# Fitting a helical minibinder to a RidA protein

How can two helices cover a surface where greasy side chains lie among charged and hydrogen-bonding groups? This site, on a RidA family protein from Nonomuraea, poses that problem. All structures and effects on binding here are a model's predictions, untested by experiment.

Target: MTITRLNPDELHKTPGYSHITVVEAGRTAFLAGQCPLDVTGALVGEGDQDAQVDQVVANALTALAAVNARPEQVVRSVIYVVSQDRAALGGVWQRLLDSPLAAAFTTASTLLGVTQLGFTGQLVELDLTAALGD

Starting binder: QSLEEQAREYAERRVEEFARAFEEHIERLKERAGGDPEEIARIERLIDAQLESFFRSITRRYLRRLREEQQ

The two are predicted to dock like this:
């Protein structure tokens, strides 16, 4: 399994993600969107964006561990934030880069603000794809 | 306070925050009826390893970011 991250000089310099991630043949795990819920389905960190990021990181690491994958094996990341405030989006991005999941955000990544997410009170969601190899 | 001290203090705070969140997360997993204790222990070990790797790297990465902002 080979994962290649490409940043052509003809594209802008990113703040840490890669413009392109290429995965050679192998198994791929598509994770469901990771939400800030505990194992019982209860929201962790209501009204608290930072607490929700931390719980989503824990859940993402748990999901990756279940398929024996490390954050470095993440090849696509989509970050959803419930906010109209660009500063809040930047805050989530920075907290993820300063987390044990940080390597997952060196890959092809998208960060966007949305009006709502699927669970009441949910402010953050991560949609991750990991390369598992053969 | 030097940039190195600022970076170390930031890294320690971030590690503590995630360690606390992970401890709560793992406790909830262990309290759940029907969970597989061996799988929970494996998840805990993998997460702990990620925390250790994170601690070693975050100080250098944050310090580099601070120095770049000065330039």

The binder's first helix lays Phe18 and Phe22 over a nonpolar patch around the target's Val57, Leu61 and Pro100, while its second reaches the target's Ala65 and Asp98. Each design mutates the template, the best binder so far, and is compared with it.

## 1. Positions 18 and 28

Problem: What follows from Phe18 to His and Arg28 to Ala?

Solution: The design ranks lower, with no reliable placement. Phe18 covered the target's Asp54, Val57, Ser99 and Pro100, and Arg28 paired with its Asp38. A more polar ring or the missing charge could be responsible.

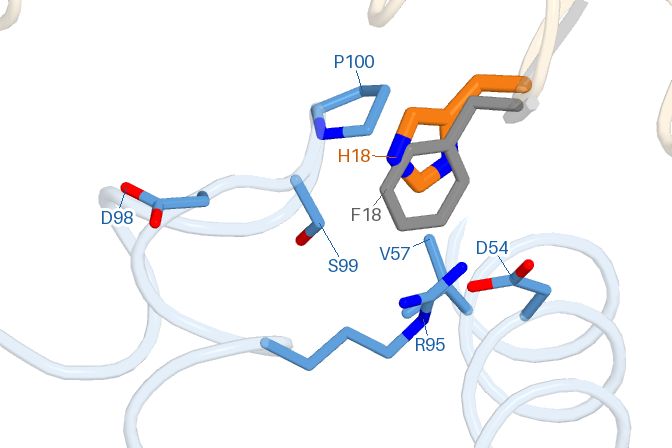
Phe18 to His near the target's Val57 and Pro100, with the old side chain gray, the new orange and target residues blue. The close-ups each come from a single predicted structure, whose polar contacts are dashed; the text counts only contacts that most of the models share.

## 2. Positions 25, 46 and 54

Problem: How do His25 to Asn, Leu46 to Phe and Phe54 to Met fare?

Solution: They come out ahead in the prediction and enter the template. Asn25 keeps histidine's hydrogen bonds to the target's Gln55 and Thr62, adding its Asn59 and Ala58 backbone. Phe46 still meets the target's Ala65, while Met54 retains its Ser99 and Pro100 but leaves Asp98. The compact amide plausibly helps, though the pose also shifts.

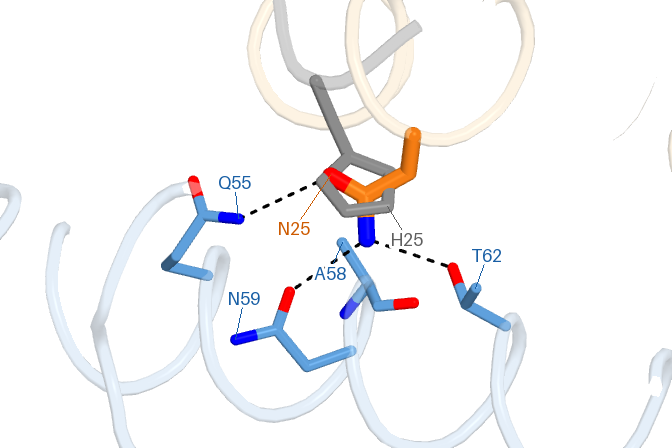
His25 to Asn among the target's Gln55, Ala58, Asn59 and Thr62.

## 3. Positions 55 and 57

Problem: What about Phe55 to Tyr with Ser57 to Asn?

Solution: This pair ranks higher and is kept. Serine only grazed the target's Leu97, whereas the longer asparagine hydrogen-bonds to its backbone. That is the likelier cause, since neither ring at 55 steadily touches the target.

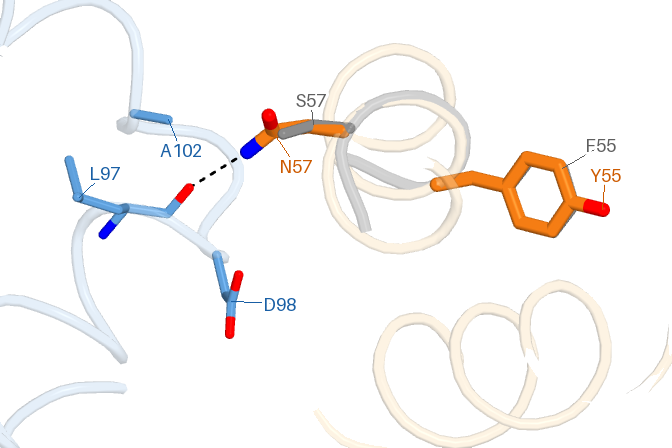
Ser57 to Asn and Phe55 to Tyr, with the target's Leu97 and Asp98.

## 4. Positions 14, 18 and 46

Problem: Can Arg14 to Asn, Phe18 to Leu and Phe46 to Leu serve?

Solution: The design falls far behind in the prediction, its position uncertain. Arg14 paired with the target's Asp98, and both rings covered nonpolar surface. The smaller replacements may leave gaps.

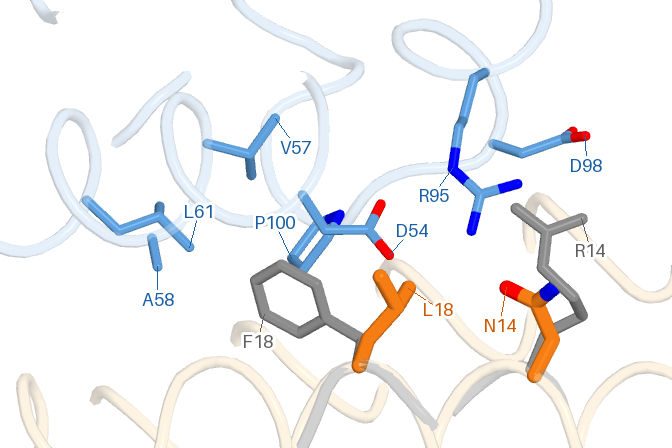
Phe18 to Leu and Arg14 to Asn, overlaid on the template's pose near the target's Leu61 and Asp98.

## 5. Positions 25, 29 and 46

Problem: What comes of Asn25 to Gln, Leu29 to Ile and Phe46 to Ile?

Solution: The result ranks much lower. Gln25, perhaps too long, hydrogen-bonds only to the target's Asn59. Ile29 merely brushes the target's Thr62, where leucine covered it and Ala65, and Ile46 loses Ala65 too.

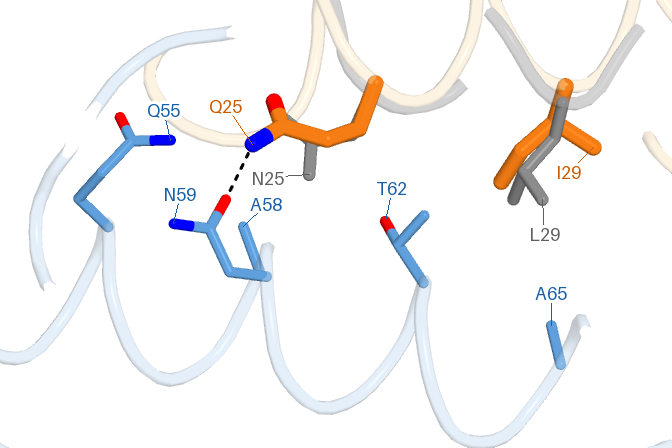
Asn25 to Gln and Leu29 to Ile by the target's Asn59, Thr62 and Ala65.

## 6. Positions 22, 29 and 61

Problem: Where do Phe22 to Tyr, Leu29 to Phe and Arg61 to Gln lead?

Solution: Far behind in the prediction. Positions 22 and 29 keep their partners, so suspicion falls on 61. Arginine hydrogen-bonded to the target's Gln94, lay against Leu97 and paired with Asp98; neutral glutamine only skims that aspartate.

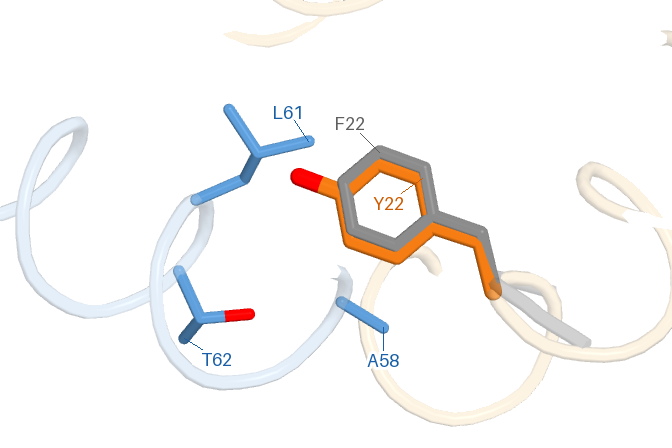
Phe22 to Tyr beside the target's Ala58 and Leu61.

## 7. Positions 17, 22 and 61

Problem: How about Glu17 to Trp, Phe22 to Lys and Arg61 to Tyr?

Solution: This ranks far lower and cannot be placed confidently. It gives up salt bridges to the target's Arg95 and Asp98 and puts a charge where a ring met its Leu61. Any of these could hurt.

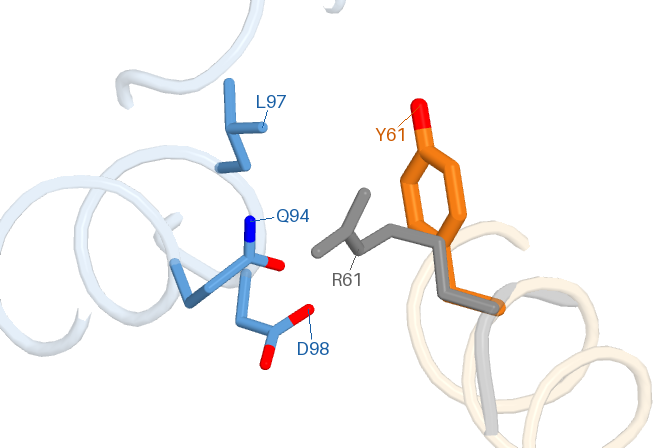
Arg61 to Tyr, overlaid on the template's pose by the target's Gln94, Leu97 and Asp98.

## 8. Positions 21, 22 and 29

Problem: What happens with Ala21 to Asn, Phe22 to Lys and Leu29 to Tyr?

Solution: The design comes out far behind in the prediction. Asn21 and Tyr29 gain hydrogen bonds to the target's Gln55 and Thr62, respectively, but both Lys22 and the binder's Phe18 lose the target's Ala58 and Leu61. The polar gains apparently cannot replace nonpolar cover.

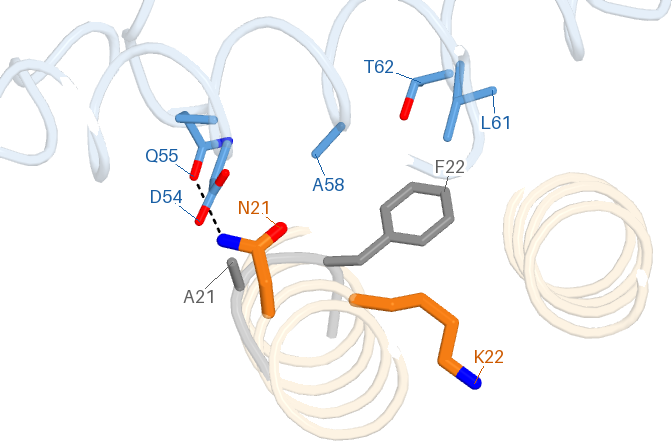
Ala21 to Asn and Phe22 to Lys near the target's Gln55, Ala58 and Leu61.

## 9. Positions 16 and 22

Problem: Do Glu16 to Arg and Phe22 to Tyr matter?

Solution: Together they rank lower. Tyr22 preserves the ring's contacts, and position 16 stays off the target. The binder's neighboring Glu17 loses its salt bridge to the target's Arg95, a possible cause.

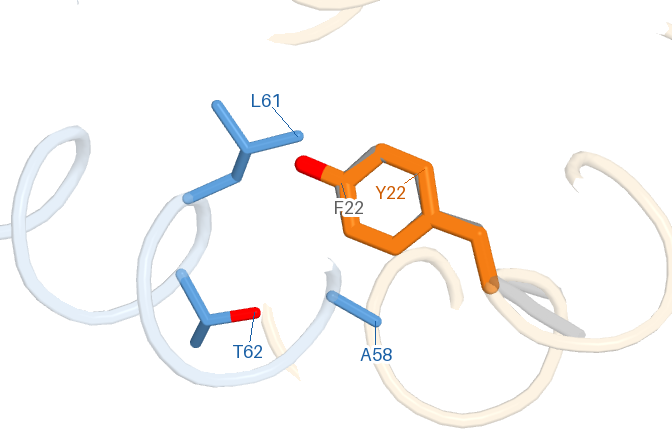
Phe22 to Tyr with the target's Ala58, Leu61 and Thr62.

## 10. Positions 14, 46 and 57

Problem: What do Arg14 to Glu, Phe46 to Met and Asn57 to Val do?

Solution: They rank much lower, and the binder docks differently. Glu14 pairs with the target's Arg70, Met46 moves to its Asp54, and the binder's valine reaches its Thr62, Ala65 and Ala66. Losing the anchors at the target's Leu97 and Asp98 may permit this rearrangement.

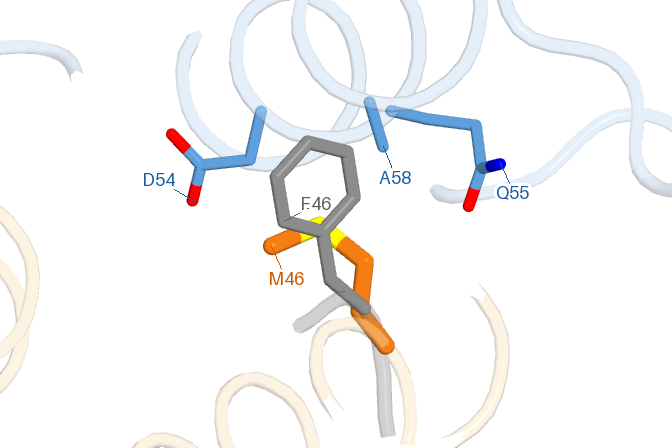
Phe46 to Met near the target's Asp54, with the old binder laid onto the new pose.

## 11. Positions 25, 42 and 50

Problem: How does the site take Asn25 to Lys, Arg42 to Phe and Gln50 to Met?

Solution: The design lands far behind in the prediction, without a dependable pose. Lysine cannot mimic an amide that both donates and accepts hydrogen bonds. Arg42's bond to the target's Asn68 is also sacrificed, and Gln50 touched its Pro71, so the cause stays open.

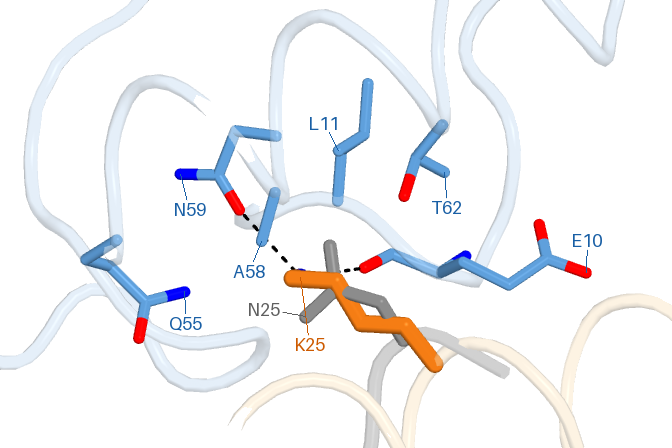
Asn25 to Lys by the target's Gln55, Asn59 and Thr62.

## 12. Positions 22, 42 and 65

Problem: What results from Phe22 to Tyr, Arg42 to His and Arg65 to Pro?

Solution: A lower rank. Tyr22 holds its contacts, but His42 loses the target's Asn68 and Pro65 loses the salt bridge to its Asp98. Proline may also disturb the second helix.

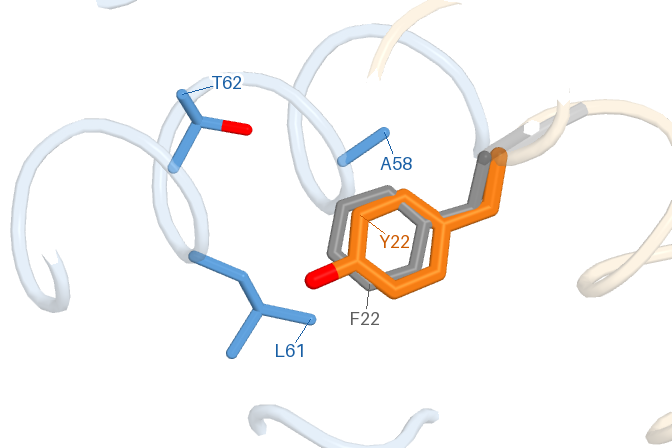
Phe22 to Tyr next to the target's Ala58 and Leu61.

## 13. Positions 14, 29 and 50

Problem: How do Arg14 to Asp, Leu29 to Val and Gln50 to Val compare?

Solution: They come out far behind in the prediction. The binder's Val50 adds contact with the target's Leu61 and Pro100, but Asp14 abandons the target's Asp98 and Val29 scarcely reaches its Thr62. Those losses seem to dominate.

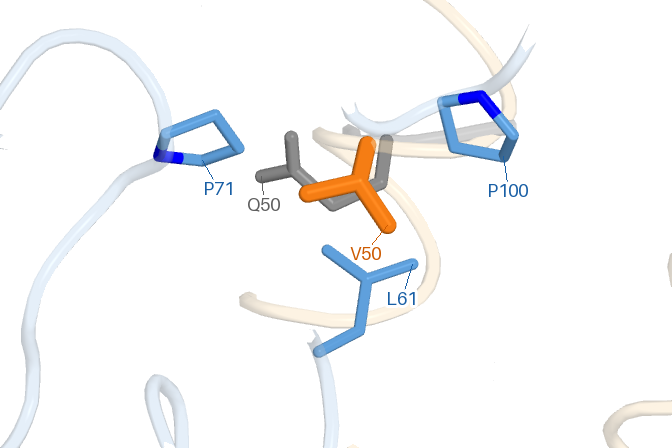
Gln50 to Val among the target's Leu61, Pro71 and Pro100.

## 14. Positions 17, 32 and 58

Problem: What of Glu17 to Arg, Arg32 to Pro and Ile58 to Val?

Solution: The trio ranks lower. Arg17 pairs with the target's Asp54 but faces a like charge in its Arg95, glutamate's former partner. Pro32 loses the target's Ala66, while Val58 keeps its Asp98. Repulsion or the proline may explain the drop.

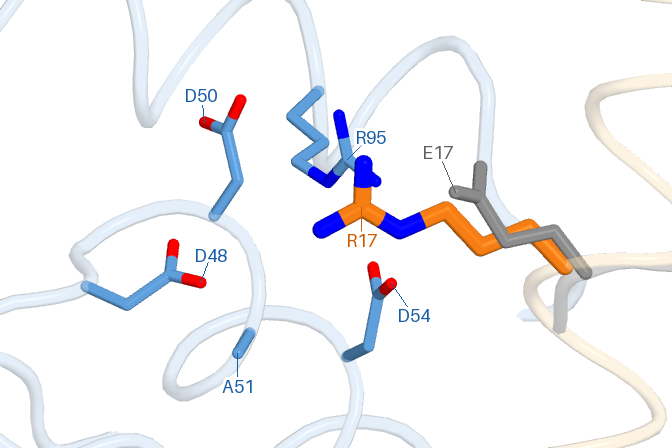
Glu17 to Arg near the target's Asp54 and Arg95.

## 15. Positions 22, 29 and 46

Problem: What is the effect of Phe22 to Tyr, Leu29 to Met and Phe46 to Met?

Solution: The design comes out ahead in the prediction and becomes the template. Tyr22 keeps the target's Ala58 and Leu61, Met46 keeps its Ala65, and Met29 touches more lightly than leucine. The binder's Gln50 moves from the target's Pro71 to Leu61. These contacts do not explain the gain, and Tyr22 and Met46 also appear in lower-ranked designs, so context probably matters.

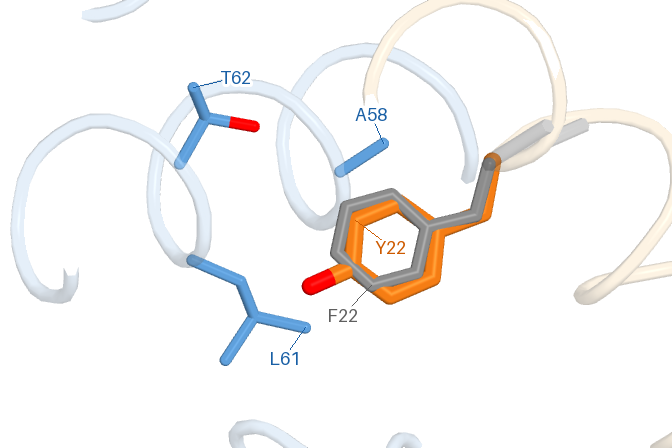
Phe22 to Tyr alongside the target's Ala58, Leu61 and Thr62.

## 16. Positions 17, 21 and 65

Problem: Where do Glu17 to Ala, Ala21 to Glu and Arg65 to Asp leave the binder?

Solution: Ranked far lower. Ala17 loses the target's Arg95, Glu21 brings negative charge near its Asp54, and Asp65 makes no steady contact. The pose shifts, breaking hydrogen bonds to the target's Gln94 and Leu97 backbone. Mismatched charge is a plausible cause.

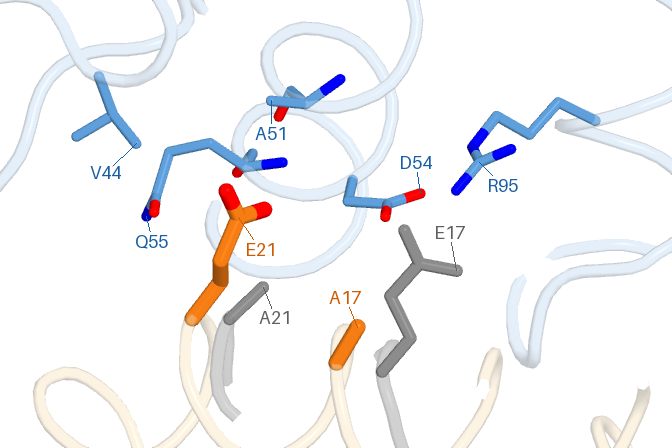
Ala21 to Glu and Glu17 to Ala near the target's Asp54 and Arg95.

## 17. Positions 25, 54 and 65

Problem: What follows from Asn25 to Asp, Met54 to Pro and Arg65 to Met?

Solution: This comes out far behind in the prediction, with no trustworthy placement. Aspartate lacks asparagine's side-chain donor, and proline may kink the helix where Met54 met the target's Ser99 and Pro100. Arg65 had only grazed the target's Gln94.

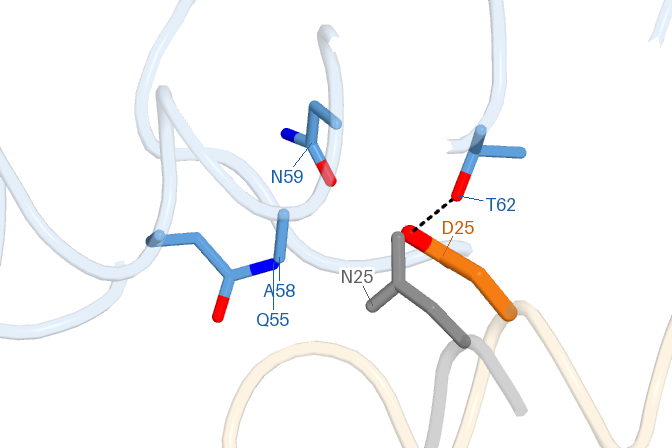
Asn25 to Asp among the target's Gln55, Asn59 and Thr62.

## What the predictions favor

Design 15 is the best overall, ranking far higher than the start with a confidently predicted interface. It carries Tyr22, Asn25, Met29, Met46, Met54, Tyr55 and Asn57.

Final binder: QSLEEQAREYAERRVEEFARAYEENIERMKERAGGDPEEIARIERMIDAQLESMYRNITRRYLRRLREEQQ

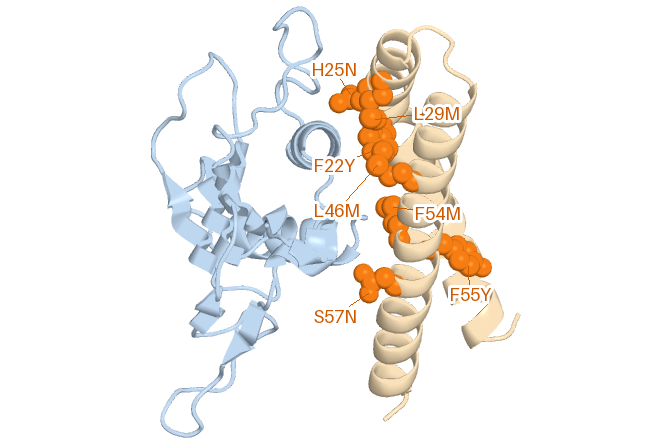
The final complex, with the target pale blue, the binder pale orange and side chains that differ from the start as orange spheres.

Since mutations always come in groups, single-position preferences are inferences. The predictions favor aromatic rings at binder positions 18 and 22 over the target's Ala58 and Leu61, with methionines at 46 and 54 against its Ala65 and Pro100. They favor asparagine at 25 for the target's Gln55, Asn59 and Thr62, and at 57 for its Leu97 backbone. At the edge, the binder's Arg14 and Arg61 pair with the target's Asp98, and Glu17 with its Arg95.

Avoid lysine at 22, longer or charged replacements for Asn25, acids at 14, beta-branched residues at 29, prolines in the helices, and mutations that surrender those salt bridges.